The target was the hydrolase TatD from Neisseriaceae, possibly a single domain of it.

Target sequence: MLFDSHCHLNHSPLVDNLTQVLHQADKKNINHFLVPATGSDDWSITLQLAQSYPQLYAAIGIHPWFVADYNDSALSQLEQLLHHNPQALIGEIGLDFIRAHSPTDKNLQISCFEAQLQLAKATQRPVIIHHVHATDACLHSIRRCHFTYGGIAHAFSGSLEEAQAWIRHGFLISVGSLLLRPQAKKIRLIAEKMPLQHMVIETDAPYMSPLPQQNNSPDNLRQIAEIIAKLRNCHWQDIATITSENAFKIIPV

Starting minibinder sequence: MSEEARKILKKAMELVDKGIMSGEPIDLEELERYKDEFLELASRFVEPLEKAFDKFIEKLRENNGRFNSKAFQALKILLEQLDREFGFRDEFF

Co-folded model of the target and the binder:
């Protein structure tokens, strides 16, 4: 059974046709989905989906692209929602230093990220991390907050050395739809060589499509597993078993 | 892609990024002008890029120029299209 560790079933067009989307994914042995919110305006729908569909697991948080919404009221609302949803993770959170140009903007992202790390620590929850041009800064914040509850470095595209750094801080590495691009050499090295016990897989659907002018599909998770298996000279079911077990270990009980 | 087209796209993205970080309304007239200038200089894939740009601007306009979850979704699509057509992954992650 395959587990998609980052799938936007809460976004159009996937949310608009959810029953059919889940049915088609099931034909490919894809039965579990971690669904991340981005900001306060999609927390409710994300939680409702996880409550309504046993295949879906929610993460809620304030994405670095929504730091303008960060304040004490938003953080308090997030905390209340987490208390009422004991299986929810915290995410998507983190840093995006392509979007943040000035030290002031970077510090705003860091403040928002660290506030959510403290909340995750207080509630003993793993986190789903956005880490764009910001790996060192993310890991610095994790150390500074003394955060030890782990999570997922979402959409990993870095070196083996960067993967090792995340792993040393208690994080799983997510291998995603970038692998569907023939020219993506760095992620292929990760898919071939990193220890599988620290790997999860994702589509990031409907985004990251391998085809121009088409939305990505959760169905492509099967092909991602097949590519990893081919690189490692094993069966896709072996990849599915290991990566799904890794993902289940971070779902709160 | 020409150096001039790249400079125009960078200016468009700087305008967008300022609005994302501040929460203030993005100047949609200026963004539309950058879109039109960029597309005039683009040598291929103009129609798919125009559609993605127009969808993003539409979502901003529906929220008075302010970035929200629907604008996030449209921007993700636009950035992925730009990356696929011009190889911007290292500039847009």
């Amino acid at each position: 059974m395959l587990f998609d560790s980052h799938c936007h079933l809460n976004h159009s067009p996937l949310v608009d046709n959810l029953t059919q989307v889940l049915h088609q994914a099931d034909k490919k042995n894809i039965n579990h989905f971690l669904v991340p919110a981005t900001g306060s305006d999609d927390w409710s729908i994300t939680l409702q989906l996880a409550q309504s569909y046993p295949q879906l697991y929610a993460a809620i948080g304030i994405h670095p692209w929504f730091v303008a919404d960060y304040n004490d009221s938003a953080l308090s609302q997030l905390e209340q929602l987490l208390h009422h949803n004991p299986q929810a993770l915290i995410g998507e959170i983190g840093l995006d230093f392509i979007r943040a140009h000035s030290p002031t903007d970077k510090n705003l992202q860091i403040s928002c990220f660290e506030a959510q790390l403290q909340l995750a620590k207080a509630t003993q929850r793993p986190v789903i991390i956005h880490h764009v041009h910001a790996t060192d800064a993310c890991l610095h914040s994790i150390r500074r907050c003394h955060f030890t509850y782990g999570g997922i470095a979402h959409a990993f595209s870095g070196s083996l050395e960067e993967a090792q750094a995340w792993i040393r801080h208690g994080f799983l590495i997510s291998v995603g739809s970038l692998l569907l691009r023939p020219q993506a050499k760095k992620i292929r090295l990760i898919a071939e060589k990193m220890p599988l016990q620290h790997m999860v897989i994702e589509t990031d659907a409907p985004y990251m499509s391998p085809l121009p002018q088409q939305n990505n599909s959760p169905d492509n998770l099967r092909q991602i597993a097949e590519i990893i298996a081919k690189l490692r000279n094993c069966h896709w079911q072996d990849i599915a078993t290991i990566t799904s077990e890794n993902a289940f270990k971070i779902i709160p009980v | 892609m020409s150096e001039e087209a790249r400079k125009i796209l960078k200016k468009a993205m700087e305008l967008v990024d300022k609005g994302i970080m501040s929460g203030e309304p993005i100047d949609l007239e200026e963004l539309e002008r950058y879109k039109d200038e960029f597309l005039e200089l683009a040598s291929r894939f103009v129609e798919p890029l125009e559609k993605a740009f127009d969808k993003f601007i539409e979502k901003l306009r529906e929220n008075n120029g302010r970035f929200n979850s629907k604008a996030f979704q449209a921007l993700k699509i636009l950035l992925e299209q730009l990356d696929r057509e011009f190889g911007f992954r290292d500039e847009f992650f």

Every structure and outcome here reflects a computed prediction of the interface, not a laboratory measurement.

The first variant carried R89D in binder helix 5, where the arginine had rested against target L178 and M208, near the like-charged R181. It was expected to be a far weaker binder than the starting design, which remained the parent. No reliable pose emerged, so contacts could not explain why an acid fared so poorly near a positive target residue.

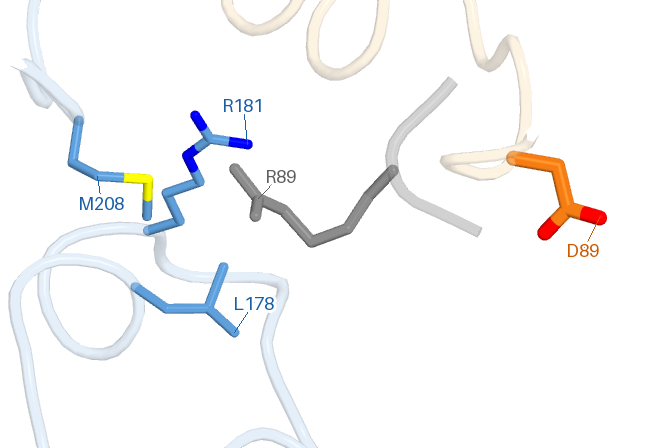
R89D laid onto the parent's pose near target L178, R181 and M208, with the old side chain gray, the new one orange and target residues blue. The close-ups each come from a single predicted structure, whose polar contacts are dashed; the discussion ignores those that don't recur across predictions.

Q81R changed a helix 4 glutamine that only grazed target Q213. The variant came out ahead in the prediction and became the parent. The arginine packed against Q213, suggesting that its longer side chain reached this surface more fully.

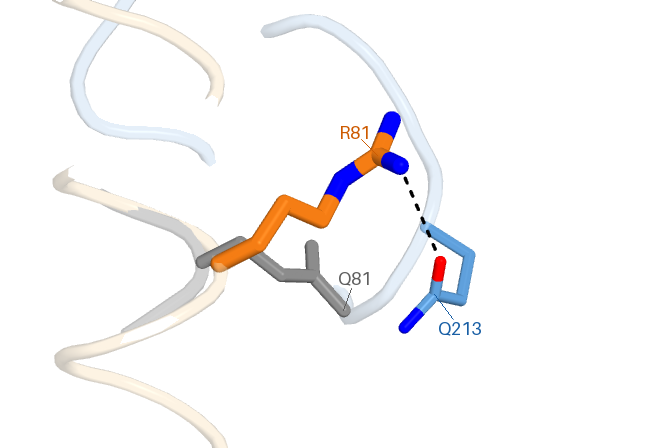
Q81R beside target Q213.

I77A, R81V and F93Y were made together. Binder I77 had lain against target Y207 and R81 against target Q213, while F93 brushed target I98, R99 and V132. The variant came out level in the prediction and was not kept. A77 scarcely reached Y207 and V81 had no lasting contact, but Y93 settled on target M208, and binder S69 gained contacts with target D41 and D42. These gains may have offset the lost packing.

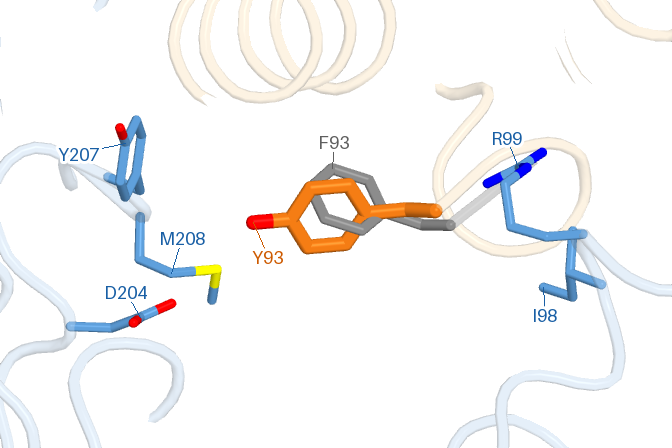
F93Y with target I98, R99, D204, Y207 and M208.

D83Q neutralized a helix 4 aspartate that formed a salt bridge with target R181. The mutation was computed to be neutral, and the parent stood. Q83 only skimmed R181, while binder F45 gained packing on target P212 and Q213 amid other shifts. The bridge appeared dispensable or readily compensated.

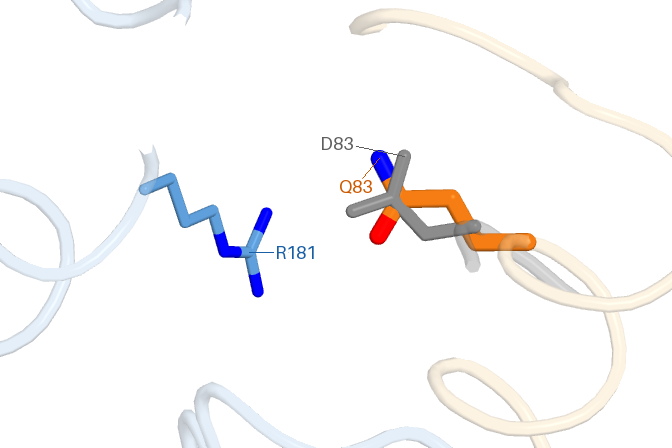
D83Q beside target R181.

Another variant combined E14Q, K76L and D83G. Binder E14 had grazed target H101, K76 had lain against target W65 and Y207 while pairing with D204, and binder D83 had paired with target R181. The combination was computed to be unfavorable and was dropped. L76 kept the aromatic contacts without the salt bridge, Q14 and G83 made no stable contact, and binder E80 took over R181. Because the D83 bridge had seemed expendable, the lost charge at 76 was a plausible cause, though glycine may also have destabilized helix 4.

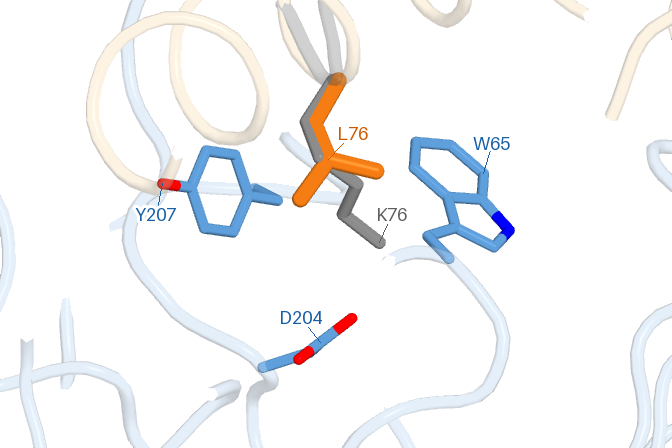
K76L with target W65, D204 and Y207.

M21R, Q73F and R84A followed. In helix 1, M21 had touched target V67, A100 and D105. In helix 4, Q73 had met target H11 and the S12 backbone, and R84 had met target P212 and the P210 backbone. The variant came out behind in the prediction, leaving the parent in place. R21 formed a salt bridge with D105 but left V67 and A100, perhaps a poor trade on a partly nonpolar patch. F73 spread over target H8, H11, T38 and Y207 as binder F72 lost H11, and both backbone hydrogen bonds disappeared. No single mutation could be blamed.

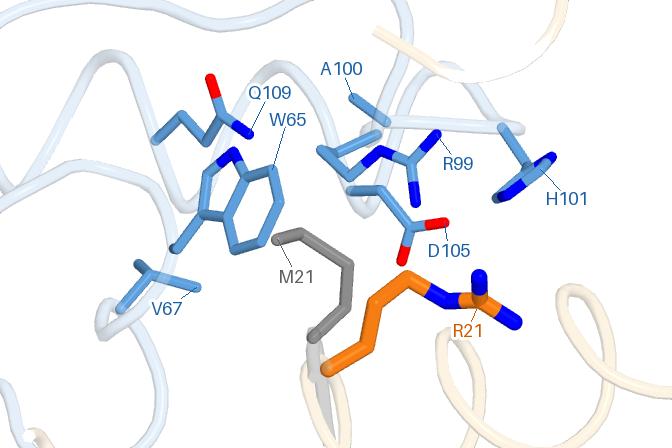
M21R among target V67, R99, A100 and D105.

Q73M alone replaced the glutamine that touched target H11 and hydrogen-bonded to the S12 backbone. It was expected to bind about as well as the parent and was not carried forward. Methionine lay against target H8, H11 and Y207, so wider packing may have balanced the missing hydrogen bond.

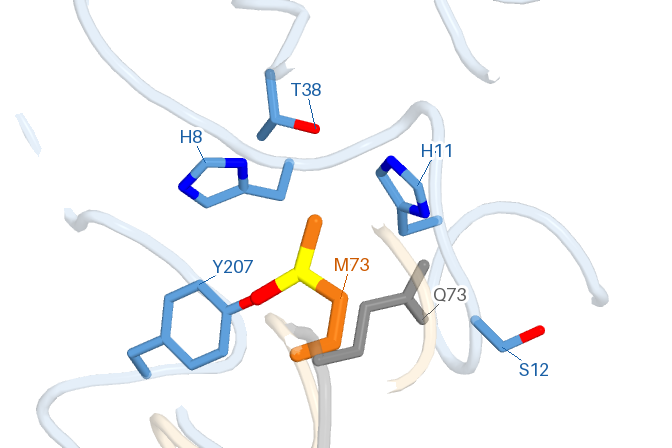
Q73M with target H8, H11, S12, T38 and Y207.

N68W, E80F and R81Q altered a binder loop and helix 4. N68 had brushed target D41 and F66, E80 had rested on target Y207 and hydrogen-bonded to the M208 backbone, and R81 had packed against target Q213. The variant was expected to be a weaker binder and was set aside. W68 remained marginal despite its bulk, F80 touched M208 without a hydrogen bond, and Q81 hardly reached Q213. Reversing the earlier gain at 81 probably contributed, possibly along with losing the polar group at 80.

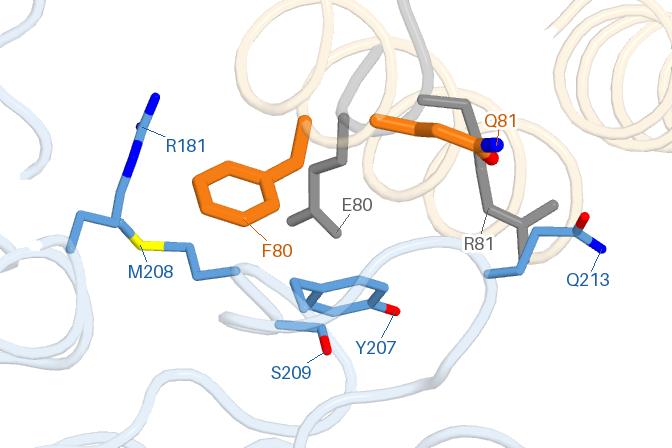
E80F and R81Q near target Y207, M208 and Q213.

M13F, I77K and R84A came next. Binder M13 had skimmed target R99, I77 had leaned on target Y207, and R84 had contacted target P210 and P212 close to the positive R181. The prediction placed this variant level with the parent, which was retained. F13 stayed peripheral, K77 kept Y207 and added a hydrogen bond to target N215, and A84 kept only P212. Lysine's hydrocarbon stem apparently could stand in for isoleucine, and arginine seemed inessential at 84.

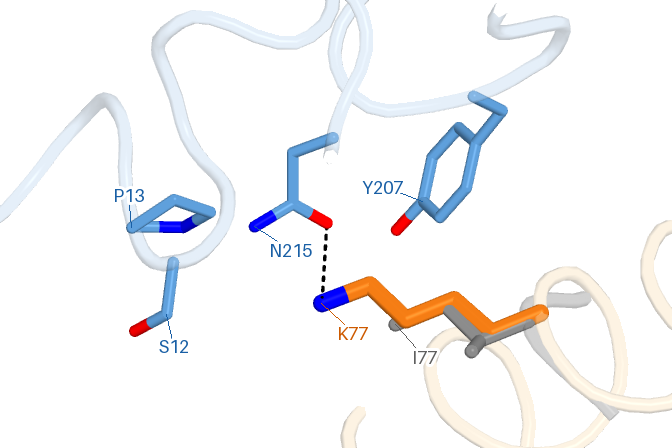
I77K with target S12, P13, Y207 and N215.

P48Y replaced a helix 3 proline that sat against target Q213. It was computed to be unfavorable and was discarded. Tyrosine touched the same residue, so the contacts offered no explanation; proline's compact shape or backbone constraint may have mattered.

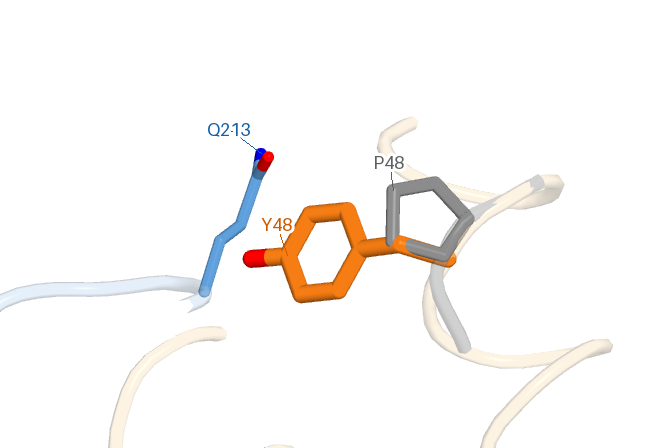
P48Y beside target Q213.

L79E put an acid in place of a helix 4 leucine that lay against target W65. The mutation was computed to make little difference and was not adopted. E79 left W65 for a salt bridge with target R99, while binder D83 lost its bridge to target R181. The new pairing may have roughly repaid the losses.

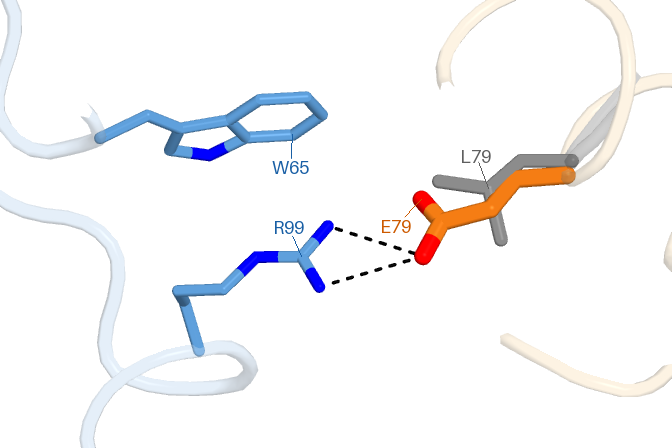
L79E with target W65 and R99.

K76R, E80D and R84H all fell in helix 4. K76 had engaged target W65, Y207 and D204, E80 had met target Y207 and the M208 backbone, and R84 had contacted target P210 and P212 near R181. The variant came out ahead in the prediction and became the new parent. R76 and D80 preserved their predecessors' interactions, while H84 nestled against target R181, P210, L211 and P212 and hydrogen-bonded to the S209 backbone. A largely neutral ring may have fitted this stretch with less repulsion from R181, although none of the mutations was tested alone.

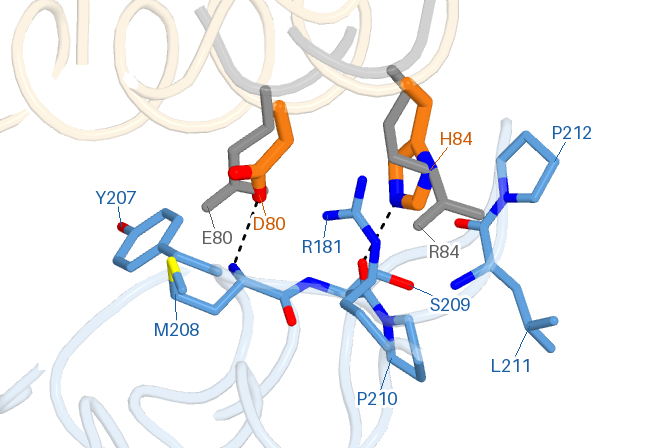
R84H and E80D with target R181 and the stretch from Y207 to P212.

P48R, S69H and Q73L were made on that parent. Binder P48 had touched target Q213, S69 had lightly brushed target H11, T38, D41, D42 and F66, and Q73 had met target H11 and the S12 backbone. The variant was expected to be a far weaker binder and was rejected. R48 kept Q213, H69 pressed against H11 and D42, and L73 kept H11 without the hydrogen bond, while binder R89 lost target L178. Replacing the proline may again have hurt, perhaps with crowding at 69, but the contacts did not account for so large a decline.

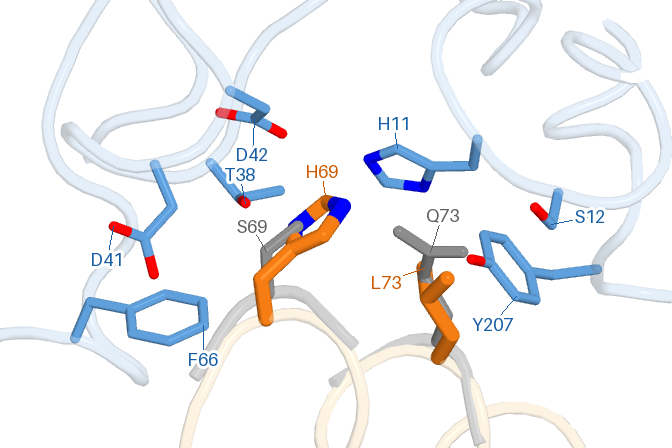
S69H and Q73L near target H11, S12, D41 and D42.

R81V, R89K and E91K were also combined. Binder R81 had packed against target Q213 and hydrogen-bonded to N215, R89 had rested on target L178 and M208, and E91 had grazed target I98. The variant came out even in the prediction, so the parent stayed. None of the new side chains held a stable contact, but binder F88 gained packing against target L178, R181 and Q183, which may have compensated. The result with R89D therefore probably reflected more than lost arginine contacts.

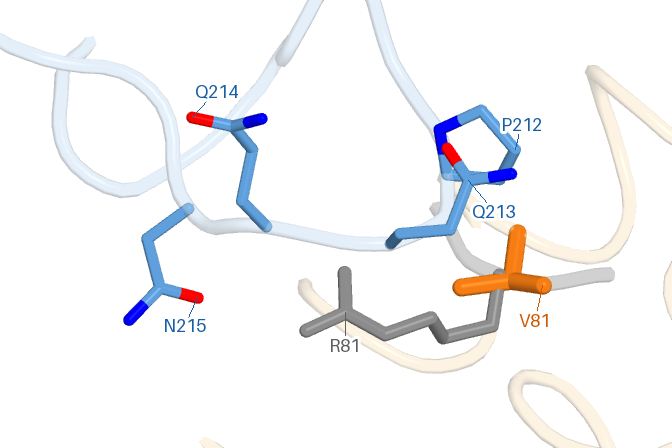
R81V near target P212, Q213, Q214 and N215.

The best design carried K76R, E80D, Q81R and R84H. It came out far ahead of the starting design in the prediction, with a confidently modelled interface.

Final sequence: MSEEARKILKKAMELVDKGIMSGEPIDLEELERYKDEFLELASRFVEPLEKAFDKFIEKLRENNGRFNSKAFQALRILLDRLDHEFGFRDEFF

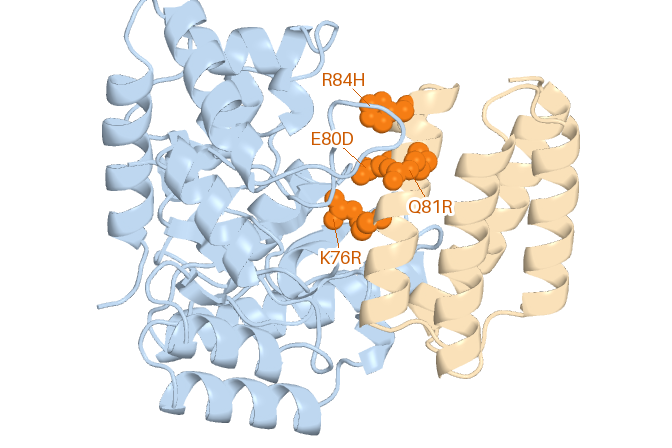
The final complex, with the target pale blue, the binder pale orange and side chains that differ from the start as orange spheres.

Overall, the predictions favored a binder that covered target W65 with nonpolar side chains: I20, F67, F72 and L75, with both phenylalanines also reaching target F66. These positions were never varied, nor was binder D17, which paired with target R99. Helix 4 carried much of the interface. Its preferred pattern was a long positive side chain at 76 for target W65, Y207 and D204, an acid at 80 for the target M208 backbone, arginine at 81 for target Q213, and histidine at 84, alongside R76 and D80, for target S209 to P212.

Binder positions 77, 79 and 83 tolerated some change, as did 73 with methionine and 81 with valine when other contacts appeared. The predictions argued against aspartate at 89 and tyrosine in place of P48. Less certainly, because the mutations came in groups, they disfavored arginine at 21 or 48, histidine at 69, and nonpolar replacements at 76 or 80.